Changing a nanobody against a MoaD/ThiS family protein

The target was a MoaD/ThiS family protein from Moorella.

Target sequence: MRIAVRYLGPASSFSNTASDVLEFDRPVSLQQVLDTITARHNYNFTPPAWALLLEGRGVANENWAGILIEADAEITILPHLSGG

Starting nanobody, numbered sequentially along the chain: QVQLVESGGGLVQAGGSLRLSCAASERIDSFEAMGWFRQAPGKEREFVAAISRSGKIKDYADSVKGRFTISRDNNKNTISLQMNSLKPEDTAVYYCAAQDRKHEFDEESAYDHWGQGTQVTVSS

The two are predicted to dock like this:
Amino acid sequence: MRIAVRYLGPASSFSNTASDVLEFDRPVSLQQVLDTITARHNYNFTPPAWALLLEGRGVANENWAGILIEADAEITILPHLSGG
Amino acid sequence: QVQLVESGGGLVQAGGSLRLSCAASERIDSFEAMGWFRQAPGKEREFVAAISRSGKIKDYADSVKGRFTISRDNNKNTISLQMNSLKPEDTAVYYCAAQDRKHEFDEESAYDHWGQGTQVTVSS
């Protein structure tokens, strides 16, 4: 199973890349994916500085452990945008 | 307009299993998500599980993770909740719900359509 990660705007400065592809041999939680990203880049993309979209859906930090990804999917990490 | 009808509730002993189903009057692939909430006597309704339109993404409350499995069947136009290793604290009325637009899975106010509920009772 492949999880594509896009690092938009300033996020790419902390990942040192615009994207990743992470591979897992079984379904994984969103928290496990974020832990893998943290380990790979030695940087933790968490609120309030960062927002996370999973297949275009916003996901609150407290829900990451409960969310299960069962097929190839896309995650987008972007700065938390305010209306201005 | 949209009708959701739950089935499969009943009485079961602790450690047992039940499977709930929810049939929809409209195609379930028209919703961005569908899910299950439950309400025990004297408590507020709480999130149980949800599944995205594609079926790729599932969300589970911590209290049911590893014991409950949500699934969808586009051919039967249903979602299901397989409940294993049932505990007395799982006793509640279980509600099926559907979300028209993408929103967080566990936000009750983001669900536009609700079923009437089915009673699940787990005896010790």
């Amino acid at each position: 199973m492949r999880i594509a990660v896009r690092y938009l705007g300033p996020a790419s400065s902390f990942s040192n890349t615009a994207s990743d592809v992470l591979e897992f041999d079984r379904p994984v939680s969103l928290q496990q994916v974020l832990d893998t990203i943290t380990a790979r880049h030695n940087y933790n993309f968490t609120p309030p500085a960062w927002a996370l979209l999973l297949e275009g859906r916003g996901v609150a930090n407290e829900n990451w452990a409960g969310i299960l990804i069962e097929a190839d999917a896309e995650i987008t990490i972007l700065p938390h945008l305010s209306g201005g | 307009q949209v009708q959701l009808v739950e089935s499969g509730g009943g009485l079961v002993q602790a450690g047992g299993s039940l499977r709930l189903s929810c049939a929809a009057s409209e195609r379930i692939d028209s919703f961005e998500a569908m899910g299950w909430f439950r309400q025990a006597p004297g408590k507020e309704r709480e999130f149980v599980a949800a599944i995205s339109r594609s079926g790729k993404i599932k969300d589970y409350a911590d209290s049911v993770k590893g014991r409950f499995t949500i699934s969808r069947d586009n051919n039967k136009n249903t979602i299901s909740l397989q409940m294993n290793s049932l505990k007395p604290e799982d006793t509640a009325v279980y509600y099926c719900a559907a979300q028209d637009r993408k929103h967080e899975f566990d936000e009750e106010s983001a669900y536009d359509h609700w079923g009437q509920g089915t009673q699940v009772t787990v005896s010790s």

All structures and shifts in binding described here were computed, and none was checked by experiment.

The first variant, K56L, ranked far worse than the starting design, which remained the baseline. In the binder's CDR2, Lys56 had formed a salt bridge with the target's Glu55, packed on Ala71 and hydrogen-bonded to the backbone of Asp72, while its own backbone paired with that of Glu70. Leucine has no charge or polar tip, but the model could not place this variant reliably, so the cause was unclear.

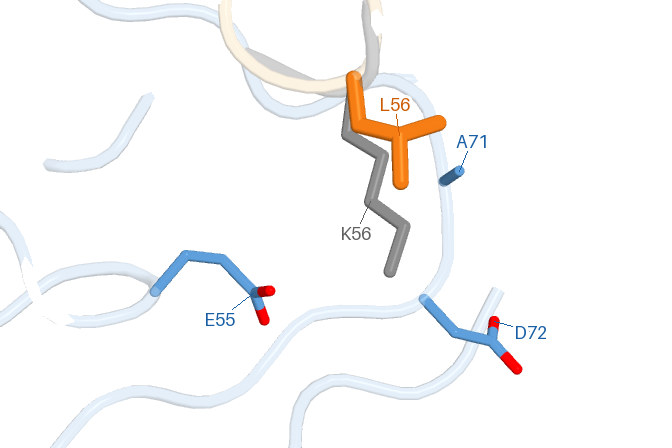
K56L overlaid on the earlier pose near the target's Glu55, Ala71 and Asp72, with the old side chain gray, the new one orange and target residues blue. These views use one predicted model apiece and draw its polar contacts as dashes; the description keeps to bonds found in a majority of the models.

R101S, in CDR3, ranked better and became the baseline. Neither arginine nor serine made a lasting contact with the target. Elsewhere, the binder's Glu104 gained packing on the target's Val59, and the binder's Ile57 lost its packing on the target's Glu55. The benefit was probably indirect, perhaps through how the loop settled.

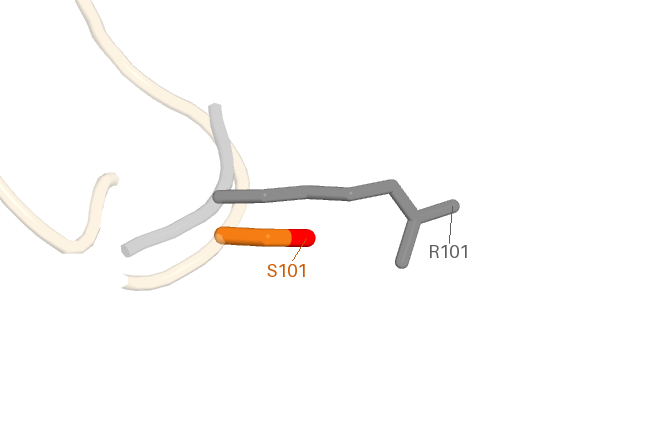
R101S, with no target residue close enough to be drawn.

With K56W, the design was expected to be a much weaker binder. No dependable pose emerged to replace the lysine's contacts with the target's Glu55 and the stretch from Glu70 to Asp72. A large, rigid indole may have been hard to fit between these loops.

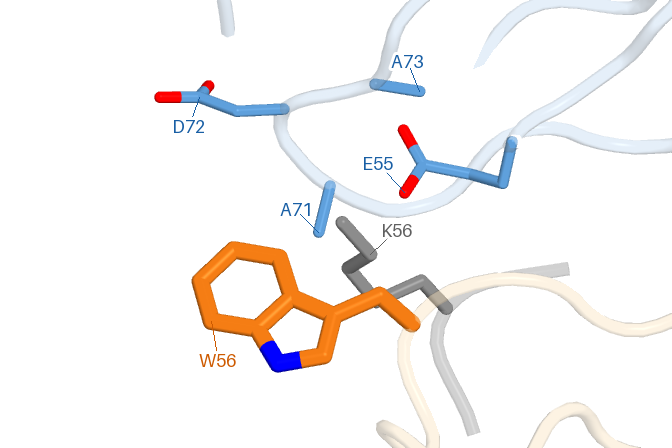
K56W beside the target's Glu55, Ala71, Asp72 and Ala73.

K58Y ranked far below the baseline. The binder's Lys58, also in CDR2, had paired its backbone with the target's Leu68, and had packed on Glu70 and formed a salt bridge with it. Tyrosine cannot supply that positive charge, which may have mattered, though the variant's position on the target was too uncertain to tell.

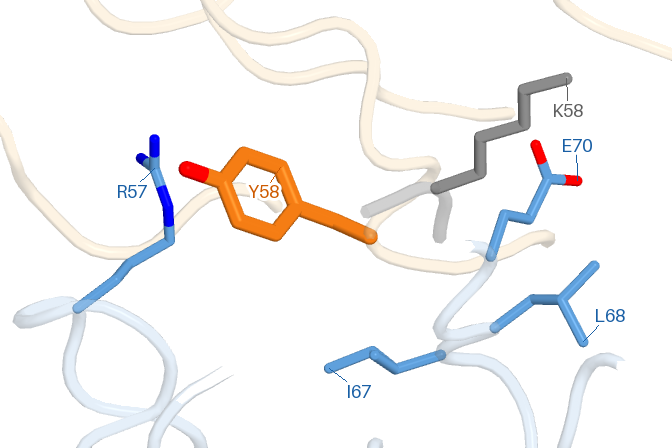
K58Y overlaid on the earlier pose, with the target's Arg57, Ile67, Leu68 and Glu70.

E104Q was expected to be a weaker binder than the baseline. In CDR3, Glu104 had lain against the target's Gly58, Val59 and Ala60, hydrogen-bonding to the Ala60 backbone and to Asn63. Glutamine kept only the bond to Asn63. The two side chains are nearly the same size, so the carboxylate, a stronger hydrogen-bond acceptor than an amide, was probably what held the residue against this loop.

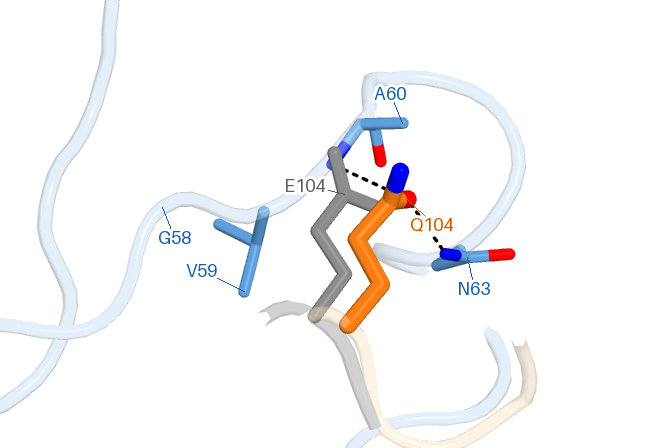
E104Q beside the target's Gly58, Val59, Ala60 and Asn63.

At the same position, E104L ranked far worse. Leucine's side chain cannot hydrogen-bond to the target's Ala60 or Asn63, and no trustworthy complex was predicted. Taken with the glutamine result, this suggested that the site needed polar bonds and that a greasy side chain could not substitute.

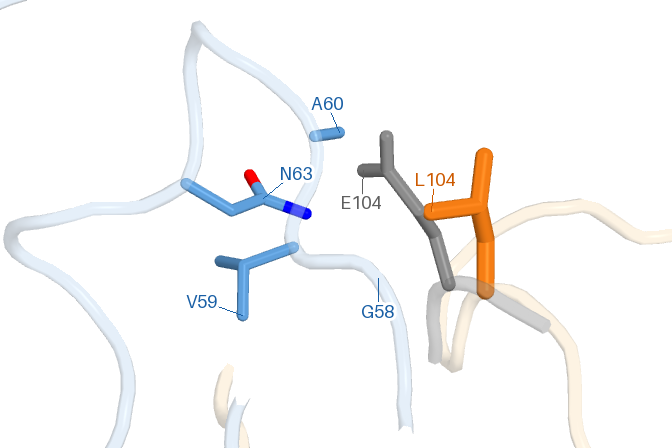
E104L with the target's Gly58, Val59, Ala60 and Asn63.

The K56R variant was expected to be a far weaker binder. Arginine preserved the charge that had paired with the target's Glu55, yet the binding geometry became uncertain. Positive charge alone was evidently not enough, and the broad guanidinium group may have fitted poorly where the slimmer lysine had sat.

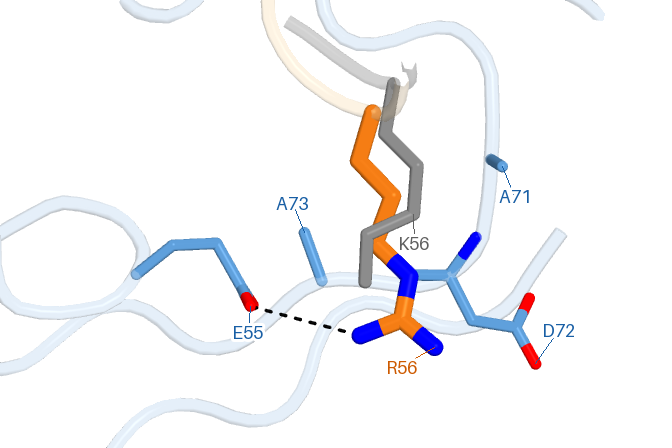
K56R near the target's Glu55, Ala71, Asp72 and Ala73.

Q99W+K102W ranked much worse than the baseline. Both original CDR3 residues had engaged the target's Arg57: Gln99 through a hydrogen bond, and Lys102 by packing on it while bonding to the backbone of the target's Glu55. The tryptophans added considerable bulk around this polar loop and left no convincing pose. Neither change could be blamed separately.

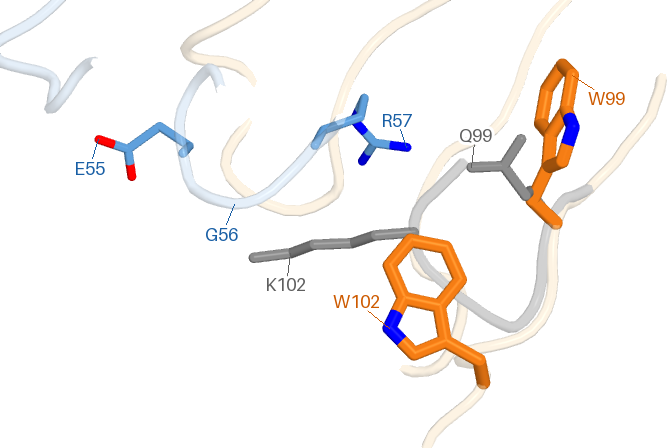
Q99W+K102W overlaid on the earlier pose, with the target's Glu55, Gly56 and Arg57.

For K102R+E104K, the prediction was a much weaker binder, with no settled placement on the target. The first change kept a positive charge, while the second put a hydrogen-bond donor where the binder's glutamate had bonded to the target's Ala60 and Asn63. The charge reversal was a plausible culprit given the other changes at 104, but it was not tested alone.

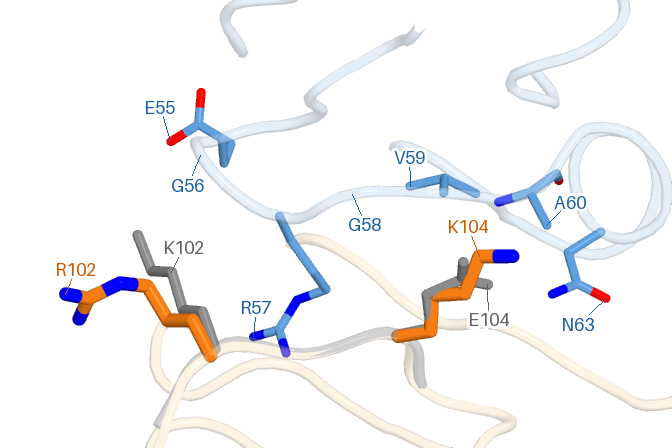
K102R+E104K overlaid on the earlier pose, along the target's Glu55 to Ala60 and Asn63.

H103F ranked far worse. The binder's His103, in CDR3, had hydrogen-bonded to the target's Arg57 through its backbone, which phenylalanine could in principle do too. Even so, the variant could not be positioned with confidence, a result the original contact did not explain.

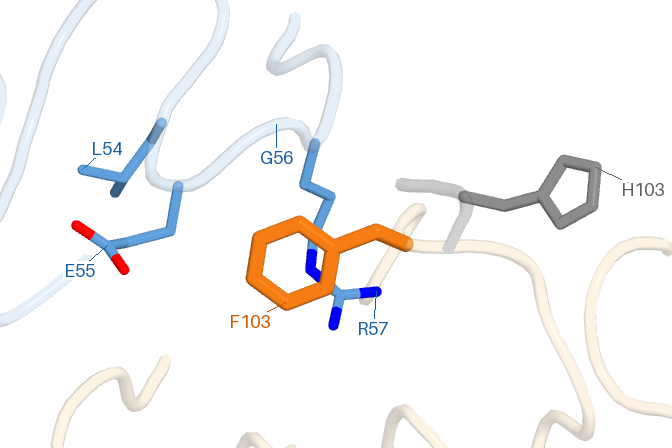
H103F overlaid on the earlier pose, near the target's Leu54, Glu55, Gly56 and Arg57.

The combination H103F+E107D also ranked far below the baseline, again without a reliable pose. The binder's Glu107 had made no persistent contact with the target. Since H103F had already caused a large drop alone, this showed only that shortening the acidic side chain at 107 did not rescue it.

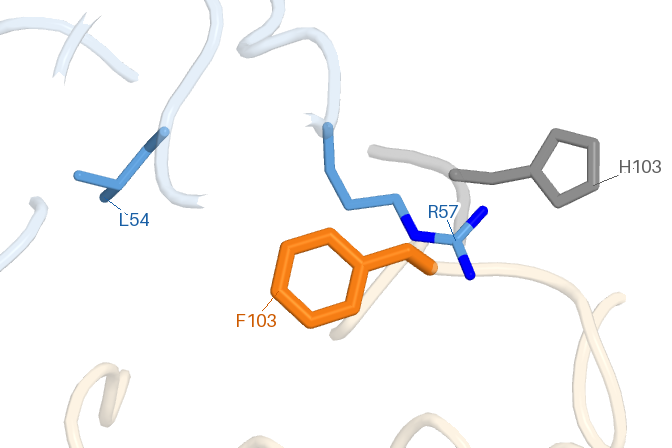
The H103F change of H103F+E107D, with the target's Leu54 and Arg57.

D100L+F105Y was expected to be a stronger binder, and both CDR3 changes were carried into the baseline. The binder's Phe105 had packed on the target's Arg57, and tyrosine kept that packing while adding a hydrogen bond to the same residue. An aromatic ring with a hydroxyl suits arginine, which offers both a flat face and hydrogen-bond donors. Position 100 had no steady contact before or after. The new bond was an appealing explanation, but the leucine could also have contributed.

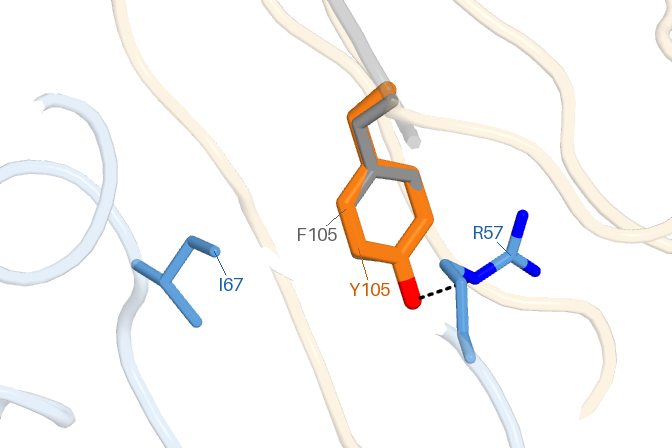
F105Y beside the target's Arg57 and Ile67.

D106N ranked better and joined the baseline in turn. At this CDR3 position, both aspartate and asparagine hydrogen-bonded to the target's Asn63, so the contacts did not account for the gain. Removing a negative charge close to the binder's Glu104 and Glu107 may have eased repulsion within the loop.

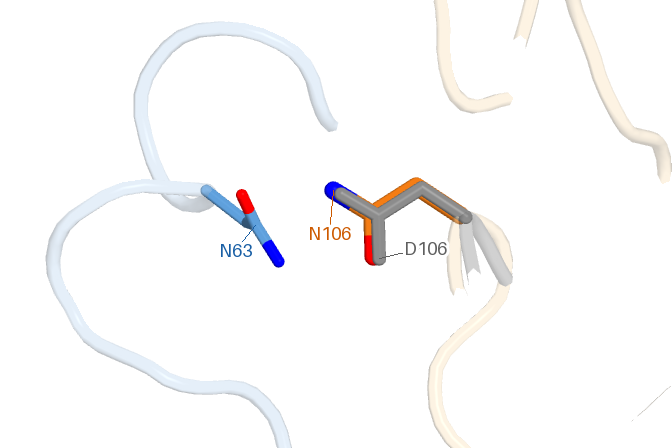
D106N next to the target's Asn63.

E104Y+N106L was expected to be a much weaker binder. The binder's Glu104 and Asn106 had both hydrogen-bonded to the target's Asn63, and Glu104 had also held the Ala60 backbone and packed on Val59. With more hydrophobic side chains at both positions, no credible pose was found. This fitted a preference for polar partners here, without separating the two changes.

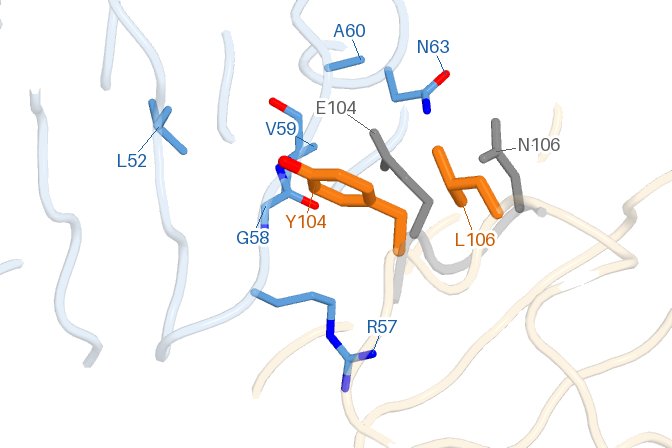
E104Y+N106L overlaid on the earlier pose, with the target's Leu52, Arg57 to Ala60 and Asn63.

K102G ranked far worse than the baseline. The binder's Lys102 had hydrogen-bonded to the backbone of the target's Glu55 and rested against Arg57, whereas glycine only grazed Arg57. The lysine's long chain and amino tip both appeared useful, although glycine may also have loosened CDR3.

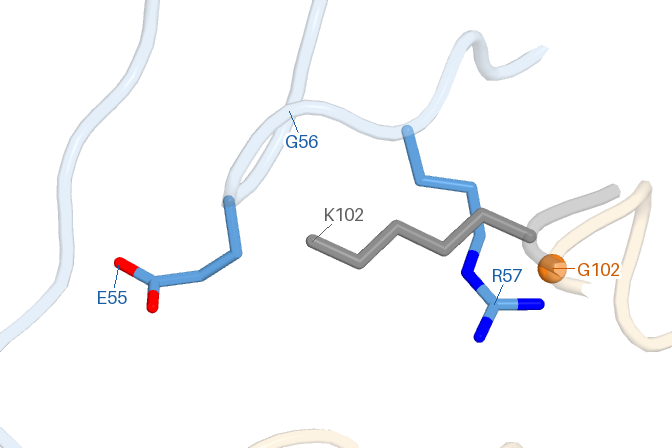
K102G with the target's Glu55, Gly56 and Arg57.

With I57S, the ranking fell sharply. In CDR2, the binder's Ile57 had packed on Leu54 and Ile69, hydrophobic residues on the target's strands. Small, polar serine would cover that patch poorly, which probably explained why the model no longer settled on a complex.

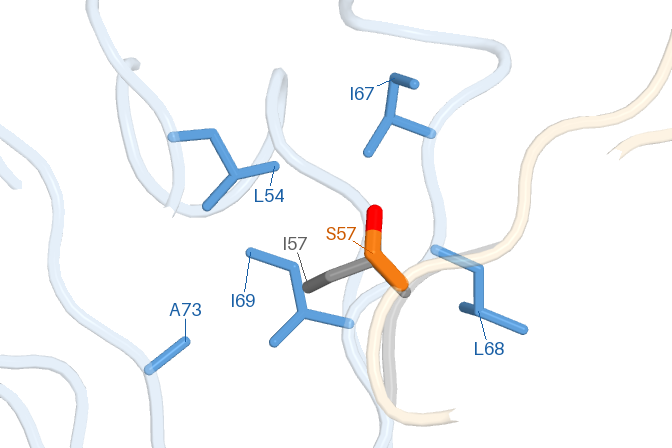
I57S overlaid on the earlier pose, with the target's Leu54, Ile67, Leu68, Ile69 and Ala73.

K56G ranked about the same as the baseline and was not kept. Glycine preserved the backbone bond to the target's Glu70 but gave up the contacts with Glu55, Ala71 and Asp72. Next door, the binder's Ile57 gained packing on the target's Glu55 and lost it on Ile69. The lysine's salt bridge therefore seemed dispensable. Leucine, tryptophan and arginine had more likely suffered from their own shapes than from the loss of lysine's contacts.

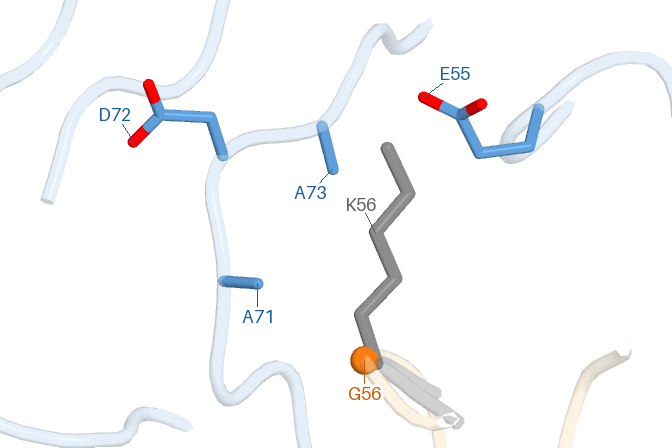
K56G near the target's Glu55, Ala71, Asp72 and Ala73.

The best design overall carried D100L+R101S+F105Y+D106N, all in CDR3. It had a confidently modelled interface and was expected to be a much stronger binder than the starting nanobody.

Final sequence: QVQLVESGGGLVQAGGSLRLSCAASERIDSFEAMGWFRQAPGKEREFVAAISRSGKIKDYADSVKGRFTISRDNNKNTISLQMNSLKPEDTAVYYCAAQLSKHEYNEESAYDHWGQGTQVTVSS

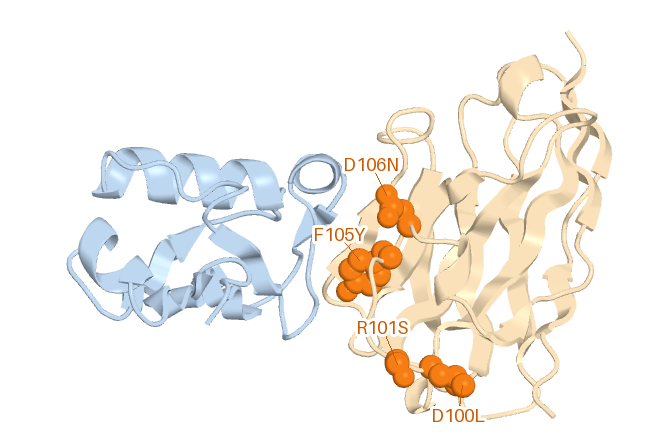
The whole final complex, with the target pale blue, the binder pale orange and side chains that differ from the start shown as orange spheres.

The predictions favored a binder that ran CDR2 and the adjoining framework along the target's Gly66 to Glu70, with backbone bonds from binder positions 56, 58 and 60. Along that stretch, they favored hydrophobic Ile57 against the target's Leu54 and Ile69, and Lys58 opposite the target's Glu70. Binder position 56 accepted lysine or glycine, but none of the branched or bulkier side chains tried.

The other main anchor was the target's Arg57, surrounded by the binder's Glu32, Gln99, Lys102, His103 and Tyr105. Here the predictions favored a long lysine at 102, histidine over phenylalanine at 103, and tyrosine at 105, the last tested only alongside Leu100. Toward the target's Ala60 and Asn63, they favored the binder's Glu104 carboxylate and a neutral, polar Asn106. The changes to avoid were those that stripped away these polar groups or crowded their sites with hydrophobic bulk. The predicted gains came from preserving or extending existing contacts and from changing nearby CDR3 residues that had no steady hold on the target.